# Side-chain replacements in a minibinder against a Mycoplasmopsis HepT-like protein

Target sequence: MKYIYKNKEIQDLMDQIHFWTGSIIHCIQKLEYKLALLVSVNKISYWYKKNKNYIEHKQLMIKAEQKAEKELSKLNHESFGRLVNQANQIKILNHNETKELMYIVEFRNKLVHQYFKKLIFSMEDKNIKNILQSDLITFKNIFDISRQWYLNLKQKWIFYAMQYEENIKNN

Starting binder sequence: KIAEALANAKNKKELKKKLLKVIREAIKALKDSDDDDDDDFQKSLKELSELLGVKVTPESFQRNPQIIIAAIGYFED

In silico complex, binder last:
Amino acid sequence: MKYIYKNKEIQDLMDQIHFWTGSIIHCIQKLEYKLALLVSVNKISYWYKKNKNYIEHKQLMIKAEQKAEKELSKLNHESFGRLVNQANQIKILNHNETKELMYIVEFRNKLVHQYFKKLIFSMEDKNIKNILQSDLITFKNIFDISRQWYLNLKQKWIFYAMQYEENIKNN
Amino acid sequence: KIAEALANAKNKKELKKKLLKVIREAIKALKDSDDDDDDDFQKSLKELSELLGVKVTPESFQRNPQIIIAAIGYFED
């Protein structure tokens, strides 16, 4: 039986590379979505607070919903890197959090644009097995970091939602 | 659409109680889940959609929590 790659051992490693590439891209897209959502929520909350004393409650709710839909649609067309910078500018992310997310942005860009091109030439290297094994470790680590950031952003959203409810009770 | 449906529920005492319960269940399910396609979260959103007469998706629910939380305060006055 012929393999797409040199032999069965290399084929098995490449099958894993392909699997983790798909998993990383999917996880990062979910992360982008959560970040866009959190940025939108922060902006609409600021608008809401500024306008709540000047607009009827029913109209305020209707306008806030319309603005949230429009803002999220706009943010979903932003690059991941620009979205991270926007989140830092409005202080959803601190400096260290911004650096961690930008590392993921940079990795995603290299994966999409460079990795498989470079792999064409690396396949001729006599050490290709060790190269692919090292790459798999890196891919699994990036997936774990990205998944943890997805959960971190979800918890930030929960915190905003629960904090607002608590403020209503105390007022 | 969601905002209008919530505002129209203000004077419907039994609907208001059911809405508050389901909204809190949805937030709890989201908090406990690994992602938005969680079965408990989706079930809560389906129930919320039925009570409101409009479709509520994970995105529309999370898009502006201020609307949902403001509705809670609006109902409790």

The target was a HepT-like ribonuclease domain-containing protein from Mycoplasmopsis, or possibly one domain of it. The site was almost entirely helical, mixing nonpolar and aromatic target residues such as Leu37, Met61, Trp157 and Tyr164 with charged ones such as Lys34, Glu65 and Glu165. The 77-residue minibinder met it mainly through helix 4, with further contacts from helices 1 and 2 and an acidic loop.

All structures and binding effects here were computed and would need experiments to confirm them. Each mutant was made from, and compared with, the best design so far, called the template.

## 1. Pro65Ile

Binder Pro65, in helix 4, rested against target Val41 and Trp157. With isoleucine in its place, the modelled interface improved greatly, and this mutant became the template.

Ile65 kept target Trp157 and exchanged Val41 for Ala161 and Tyr164. Elsewhere, binder Ile27 reached target Trp157 and binder Arg24 settled against target Glu165, while binder Lys31 and Asn64 lost hydrogen bonds. The larger hydrocarbon side chain probably filled the space by the target's aromatic rings better, although lifting proline's backbone restrictions may also have mattered.

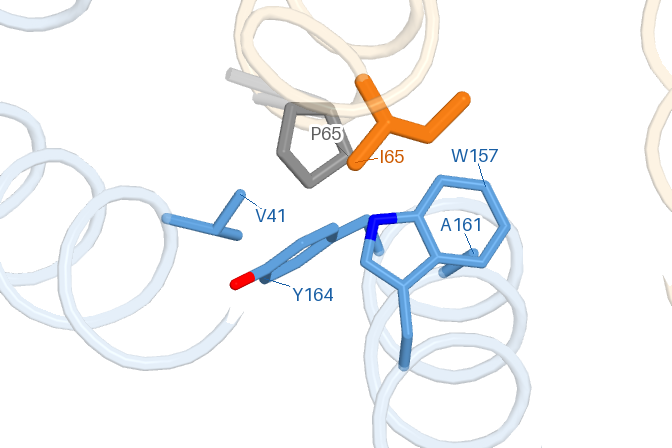
Pro65Ile, with the old side chain in gray, the new one in orange, and target Val41, Trp157, Ala161 and Tyr164 in blue. The close-ups each come from a single predicted structure, whose polar contacts are dashed; the discussion ignores those that don't recur across predictions.

## 2. Gln66His

In the new template, Gln66 of binder helix 4 touched target Ser45, Tyr48 and Tyr164. The modelled interface deteriorated with histidine there, so glutamine stayed.

His66 gained target Ile44 but lost Tyr48, and binder Ile72 picked up target Ile168. A rigid ring may have followed this surface less well than the flexible glutamine.

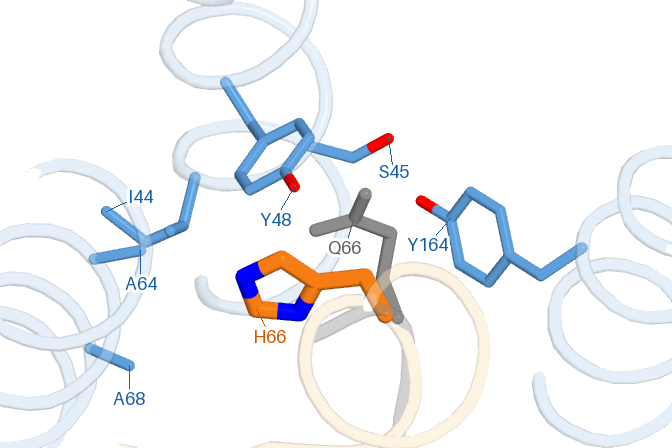
Gln66His with target Ile44, Ser45, Tyr48 and Tyr164.

## 3. Gln62Asp

Binder Gln62, also in helix 4, hydrogen-bonded to target Lys34 and lay against Leu37 and Trp157, with a backbone hydrogen bond to the latter. Aspartate made the modelled interface deteriorate sharply and was dropped.

Asp62 kept the contacts with target Leu37 and Trp157 but bonded to Tyr33 instead of Lys34. Binder Glu59 lost its own bond to that tyrosine, and binder Ile27 and Leu30 lost some packing. Although its charge suited a lysine, aspartate was probably too short to reproduce glutamine's geometry.

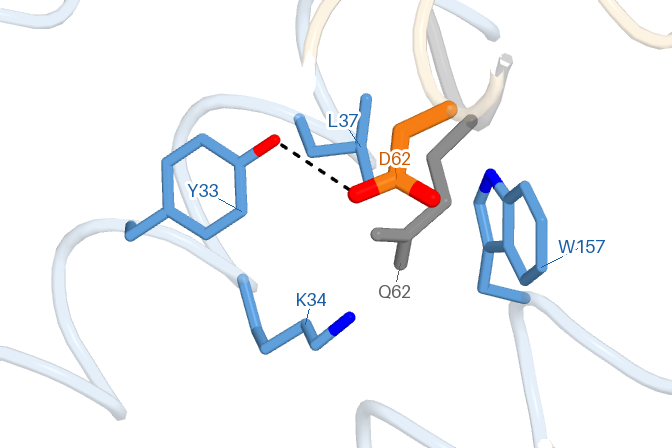
Gln62Asp beside target Tyr33, Lys34, Leu37 and Trp157.

## 4. Glu59Pro

Glu59 of binder helix 4 hydrogen-bonded to target Tyr33 and leaned on both that ring and Leu72. On replacement with proline, the modelled interface deteriorated severely, and the template stood.

The complex could not be predicted with confidence, so no new contacts could be assigned. Proline lacks a backbone amide hydrogen and may have distorted this part of the helix.

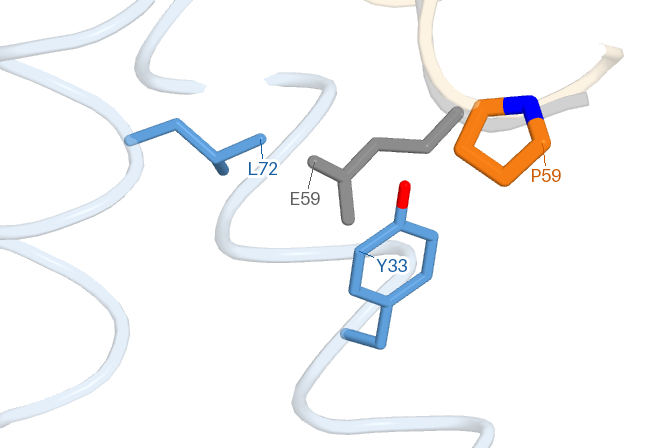
The Glu59Pro site with target Tyr33 and Leu72.

## 5. Gln62Ala

This replacement removed the amide through which binder Gln62 bonded to target Lys34, next to its contacts with Leu37 and Trp157. A large deterioration of the modelled interface followed, and Gln62 was retained.

Ala62 still touched target Leu37 and Trp157 and kept the backbone bond, but the link to Lys34 vanished. So did the salt bridge from binder Asp35 to target Lys30 and some packing by binder Ile27 and Leu30. Together with the aspartate result, this suggested that glutamine's reach to the lysine helped seat the surrounding interface.

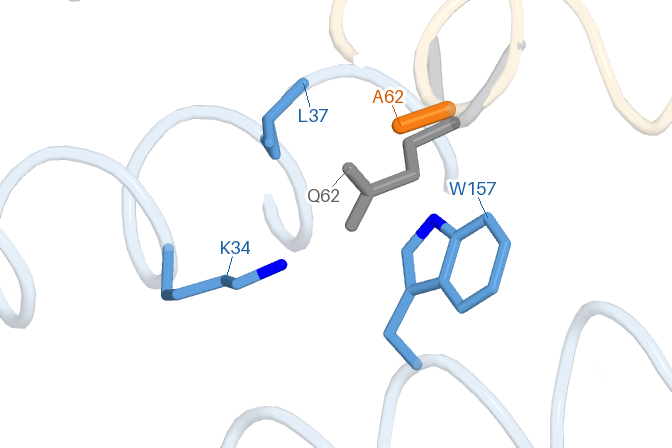
Gln62Ala with target Lys34, Leu37 and Trp157.

## 6. Glu4Val

Binder Glu4, in helix 1, only grazed target Ile62 and Glu65. Valine left the modelled interface essentially unchanged and was not carried forward.

Val4 sat against target Ile62, and binder Ile27 gained target Ile158. Position 4 may have been too peripheral for a small nonpolar contact to count.

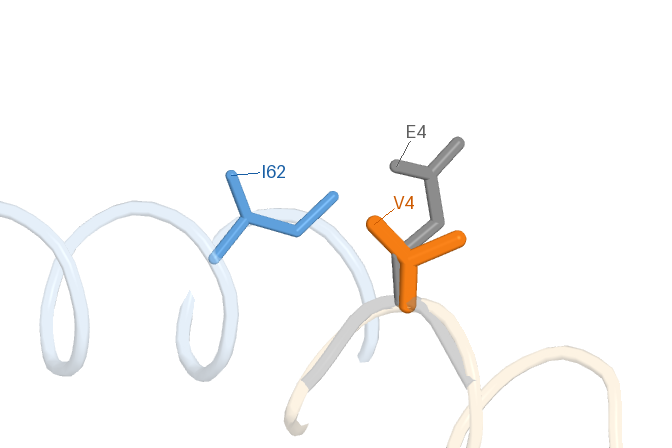
Glu4Val next to target Ile62.

## 7. Lys31Glu

Lys31 of binder helix 2 touched target Ile158, and glutamate reversed its charge. The modelled interface held steady, so the template kept lysine.

Glu31 preserved that contact and made a backbone hydrogen bond to target Lys154, while binder Ile27 also reached target Ile158. No salt bridge appeared at position 31, which suggested that its charge mattered little.

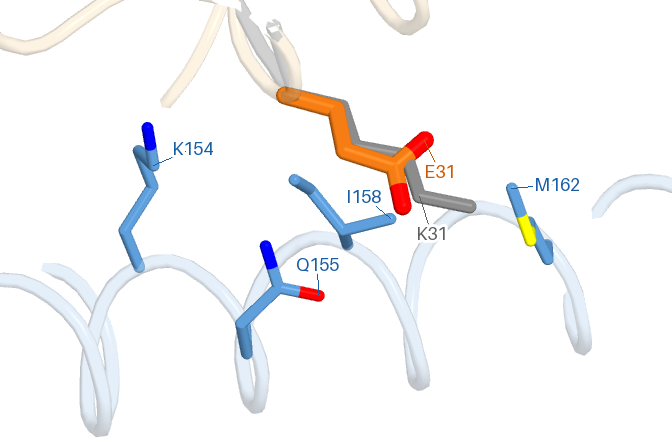
Lys31Glu with target Lys154, Gln155, Ile158 and Met162.

## 8. Asp34Glu

In the binder's acidic loop, Asp34 formed a salt bridge with target Arg147. Lengthening it to glutamate made no real difference to the modelled interface, and aspartate remained.

Glu34 formed the same bridge. The loop could presumably accommodate an extra methylene group while keeping the charges paired.

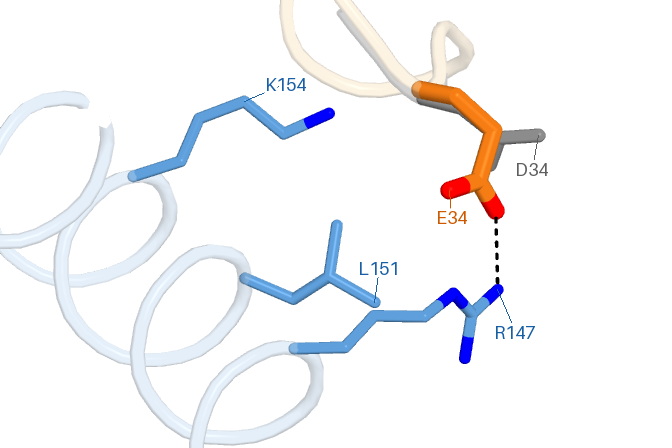
Asp34Glu near target Arg147, Leu151 and Lys154.

## 9. Arg24Val

Binder Arg24, in helix 2, lay along target Glu165 and formed a salt bridge with it. When valine took its place, the modelled interface deteriorated, and the mutant was set aside.

Val24 still touched the glutamate but could not pair with its charge. Losing the bridge was the likely cost, and a new contact between binder Leu20 and target Ile168 did not make up for it.

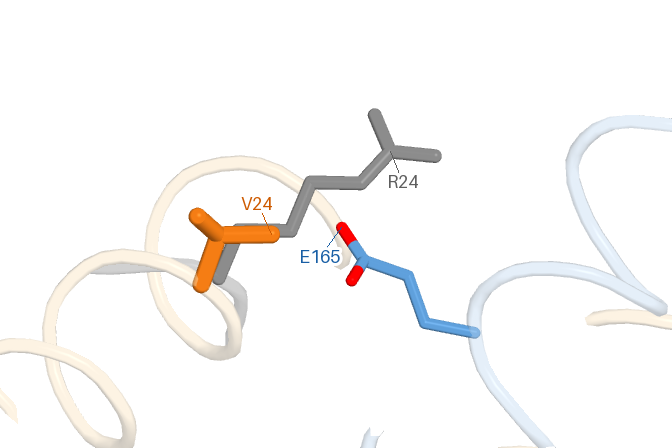
Arg24Val opposite target Glu165.

## 10. Ile67Phe

Ile67 of binder helix 4 contacted target Met61, Ala64 and Glu65. The modelled interface was about the same with phenylalanine, leaving the template as it was.

Phe67 kept those partners and added target Tyr48. Binder Lys31 regained its backbone bond to target Lys154, whereas binder Lys1 lost its backbone bond to target Glu65. The gains and the loss may have offset one another.

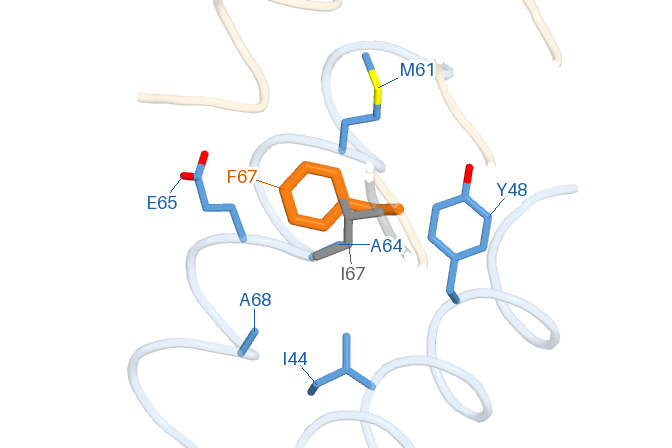
Ile67Phe among target Tyr48, Met61, Ala64 and Glu65.

## 11. Ile69Val

Further along helix 4, binder Ile69 met target Tyr164, Glu165 and Ile168. After trimming to valine, the modelled interface neither improved nor deteriorated, and the replacement was not kept.

Val69 lost target Glu165 but held Tyr164 and Ile168, while binder Ile27 gained target Ile158 and Ala161. The remaining nonpolar contacts were apparently enough to tolerate a smaller side chain.

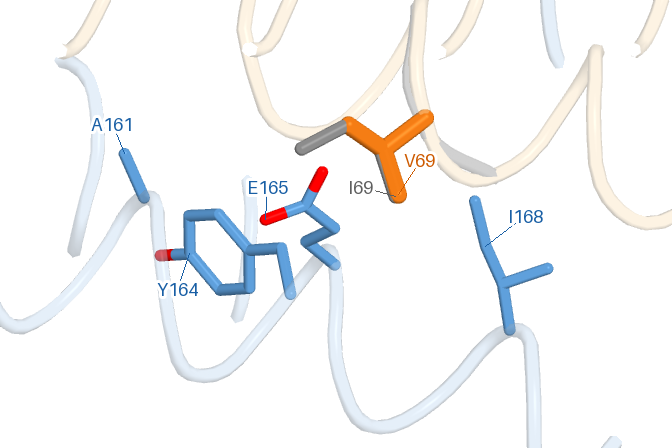
Ile69Val with target Ala161, Tyr164, Glu165 and Ile168.

## 12. Gln66Trp

Here tryptophan replaced binder Gln66, the neighbour of target Ser45, Tyr48 and Tyr164. The modelled interface deteriorated, so the template again kept glutamine.

Despite its size, Trp66 touched only target Ser45 and Tyr164. Both rings tried here lost target Tyr48, suggesting that a slender, flexible side chain fitted better than aromatic bulk.

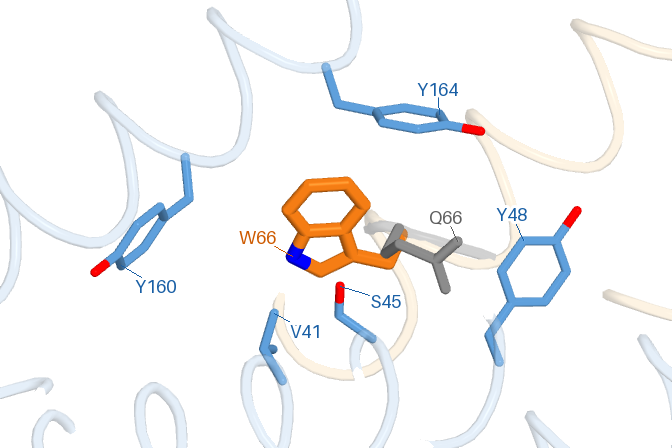
Gln66Trp with target Val41, Ser45, Tyr48, Tyr160 and Tyr164.

## 13. Lys31Tyr

This mutant put an aromatic ring where binder Lys31 met target Ile158. No appreciable change in the modelled interface resulted, and tyrosine was not adopted.

Tyr31 touched target Gln155 as well as Ile158 and made the backbone bond to Lys154. Binder Ile27 also gained target Ile158. These added contacts brought no predicted benefit, for reasons the structure left unclear.

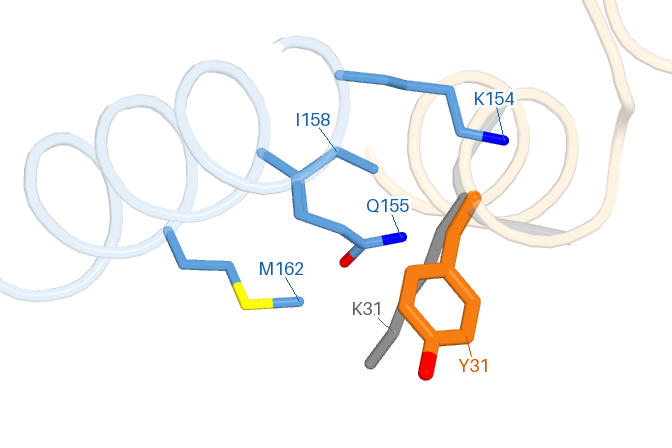
Lys31Tyr beside target Lys154, Gln155, Ile158 and Met162.

## 14. Glu59Leu

Leucine removed the carboxylate of binder Glu59, which had bonded to target Tyr33 while the side chain lay against Tyr33 and Leu72. The modelled interface stayed level, and the template was unchanged.

Leu59 kept the packing without the hydrogen bond. Binder Ile27, Lys31 and Ile65 gained contacts with target Ile158, Lys154 and Val41, respectively. The bond to the tyrosine therefore seemed dispensable, at least with these contacts present.

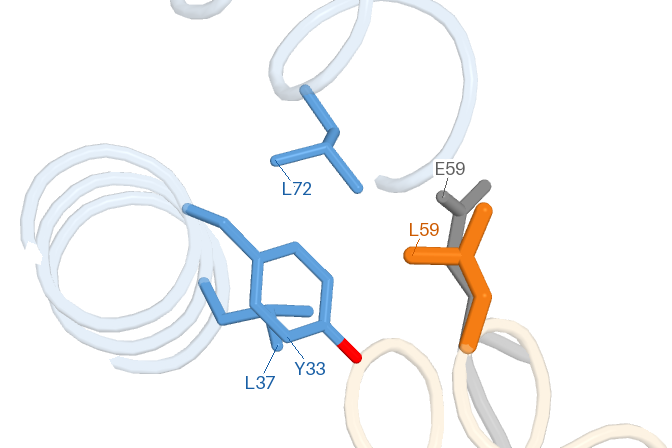
Glu59Leu with target Tyr33, Leu37 and Leu72.

## 15. Glu59Asn

Asparagine offered a shorter, neutral side chain where binder Glu59 reached target Tyr33 and Leu72. The modelled interface was comparable to that of the template, which was retained.

Asn59 kept the hydrogen bond to target Tyr33 but gave up the packing, the reverse of leucine. Binder Ile27 and Lys31 again gained their contacts with target Ile158 and Lys154. Either kind of interaction at position 59 appeared sufficient.

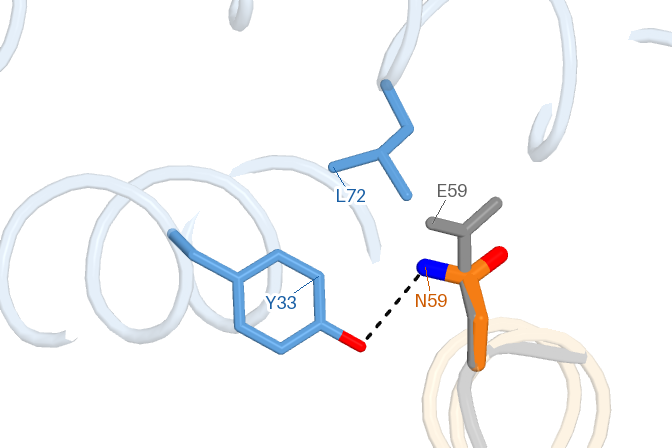
Glu59Asn near target Tyr33 and Leu72.

## 16. Glu59Asp

Aspartate preserved the charge of binder Glu59 while shortening its reach toward target Tyr33 and Leu72. This left the modelled interface much as before, and glutamate stayed.

Asp59 made only the hydrogen bond to target Tyr33, and binder Arg63 lost contact with target Ala68. With leucine, asparagine and aspartate all tolerated, the proline result most plausibly reflected a backbone problem.

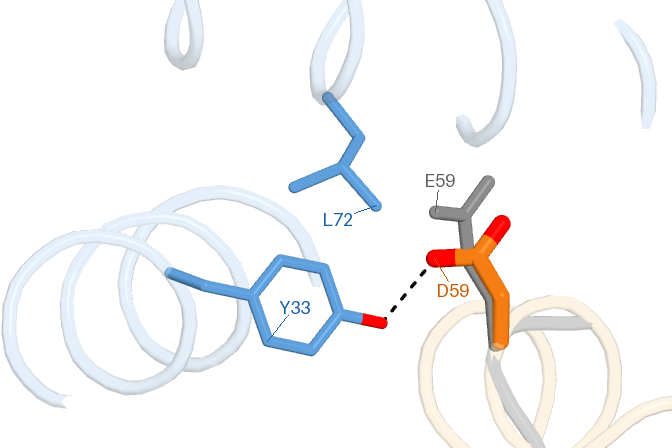
Glu59Asp alongside target Tyr33 and Leu72.

## 17. Lys31Met

Methionine supplied a long, uncharged side chain where binder Lys31 rested on target Ile158. The modelled interface showed no clear shift, so the template stood.

Met31 kept that contact and binder Ile27 joined it, while binder Leu30 lost its packing against target Lys154. Basic, acidic, aromatic and nonpolar residues had now performed alike, probably because each could lay some carbon against the target isoleucine.

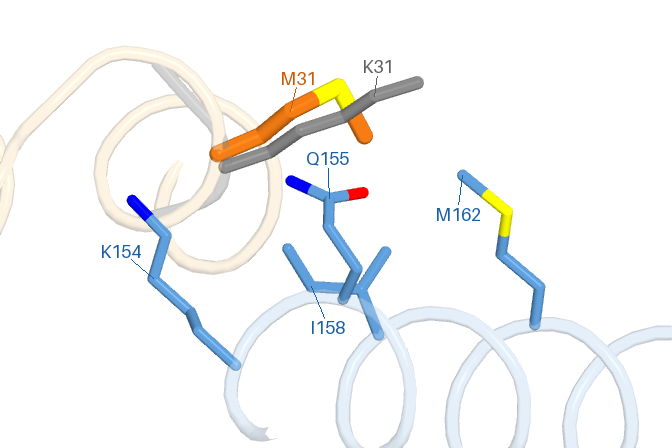
Lys31Met with target Lys154, Gln155, Ile158 and Met162.

## 18. Ile69Phe

Phenylalanine enlarged binder Ile69, which sat against target Tyr164, Glu165 and Ile168. The modelled interface improved, and this mutant became the template.

Phe69 had the same partners. Binder Ile27 gained target Ile158, and binder Lys31 regained its backbone bond to target Lys154, against which binder Leu30 no longer rested. Those shifts had also occurred in neutral mutants, so the contacts alone did not explain the gain. The broad ring may have covered the patch more fully than isoleucine or valine.

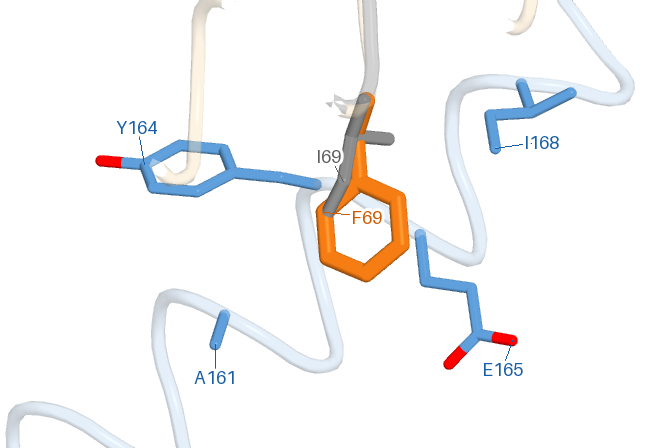
Ile69Phe among target Ala161, Tyr164, Glu165 and Ile168.

## The best design and what this target wants

The best design was Pro65Ile + Ile69Phe, whose modelled interface was confidently predicted and greatly improved over the start.

Final binder sequence: KIAEALANAKNKKELKKKLLKVIREAIKALKDSDDDDDDDFQKSLKELSELLGVKVTPESFQRNIQIIFAAIGYFED

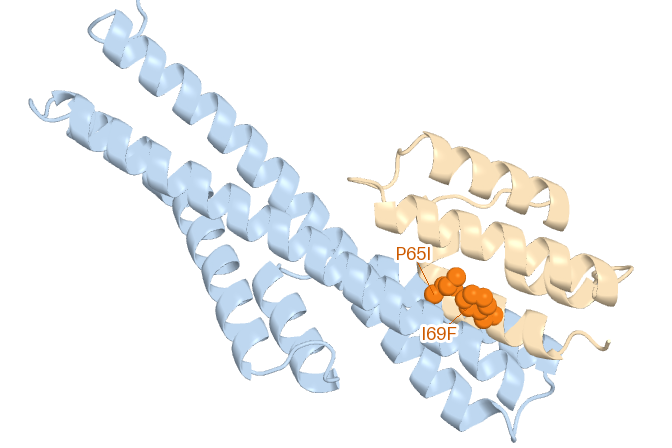
The whole final complex, with the target in pale blue, the binder in pale orange, and the Pro65Ile + Ile69Phe side chains as orange spheres.

The predictions favored substantial hydrophobic side chains on binder helix 4, facing the target surface from Trp157 to Ile168. Isoleucine at binder position 65 gave the larger gain, and phenylalanine at 69 added to it.

Around that patch, they favored keeping specific polar binder residues: Gln62 to reach target Lys34, Arg24 to pair with target Glu165, and Gln66 to fit among target Ser45, Tyr48 and Tyr164. Binder positions 4, 31, 34 and 67 tolerated what was tried, as did 59 apart from proline, although position 34 was only ever acidic. Extra contacts at these tolerant positions did not by themselves improve predicted binding.

The replacements to avoid, according to the models, were above all a shortened side chain at binder position 62 and proline at 59, followed by aromatic rings at 66 and loss of the long, positively charged side chain at 24.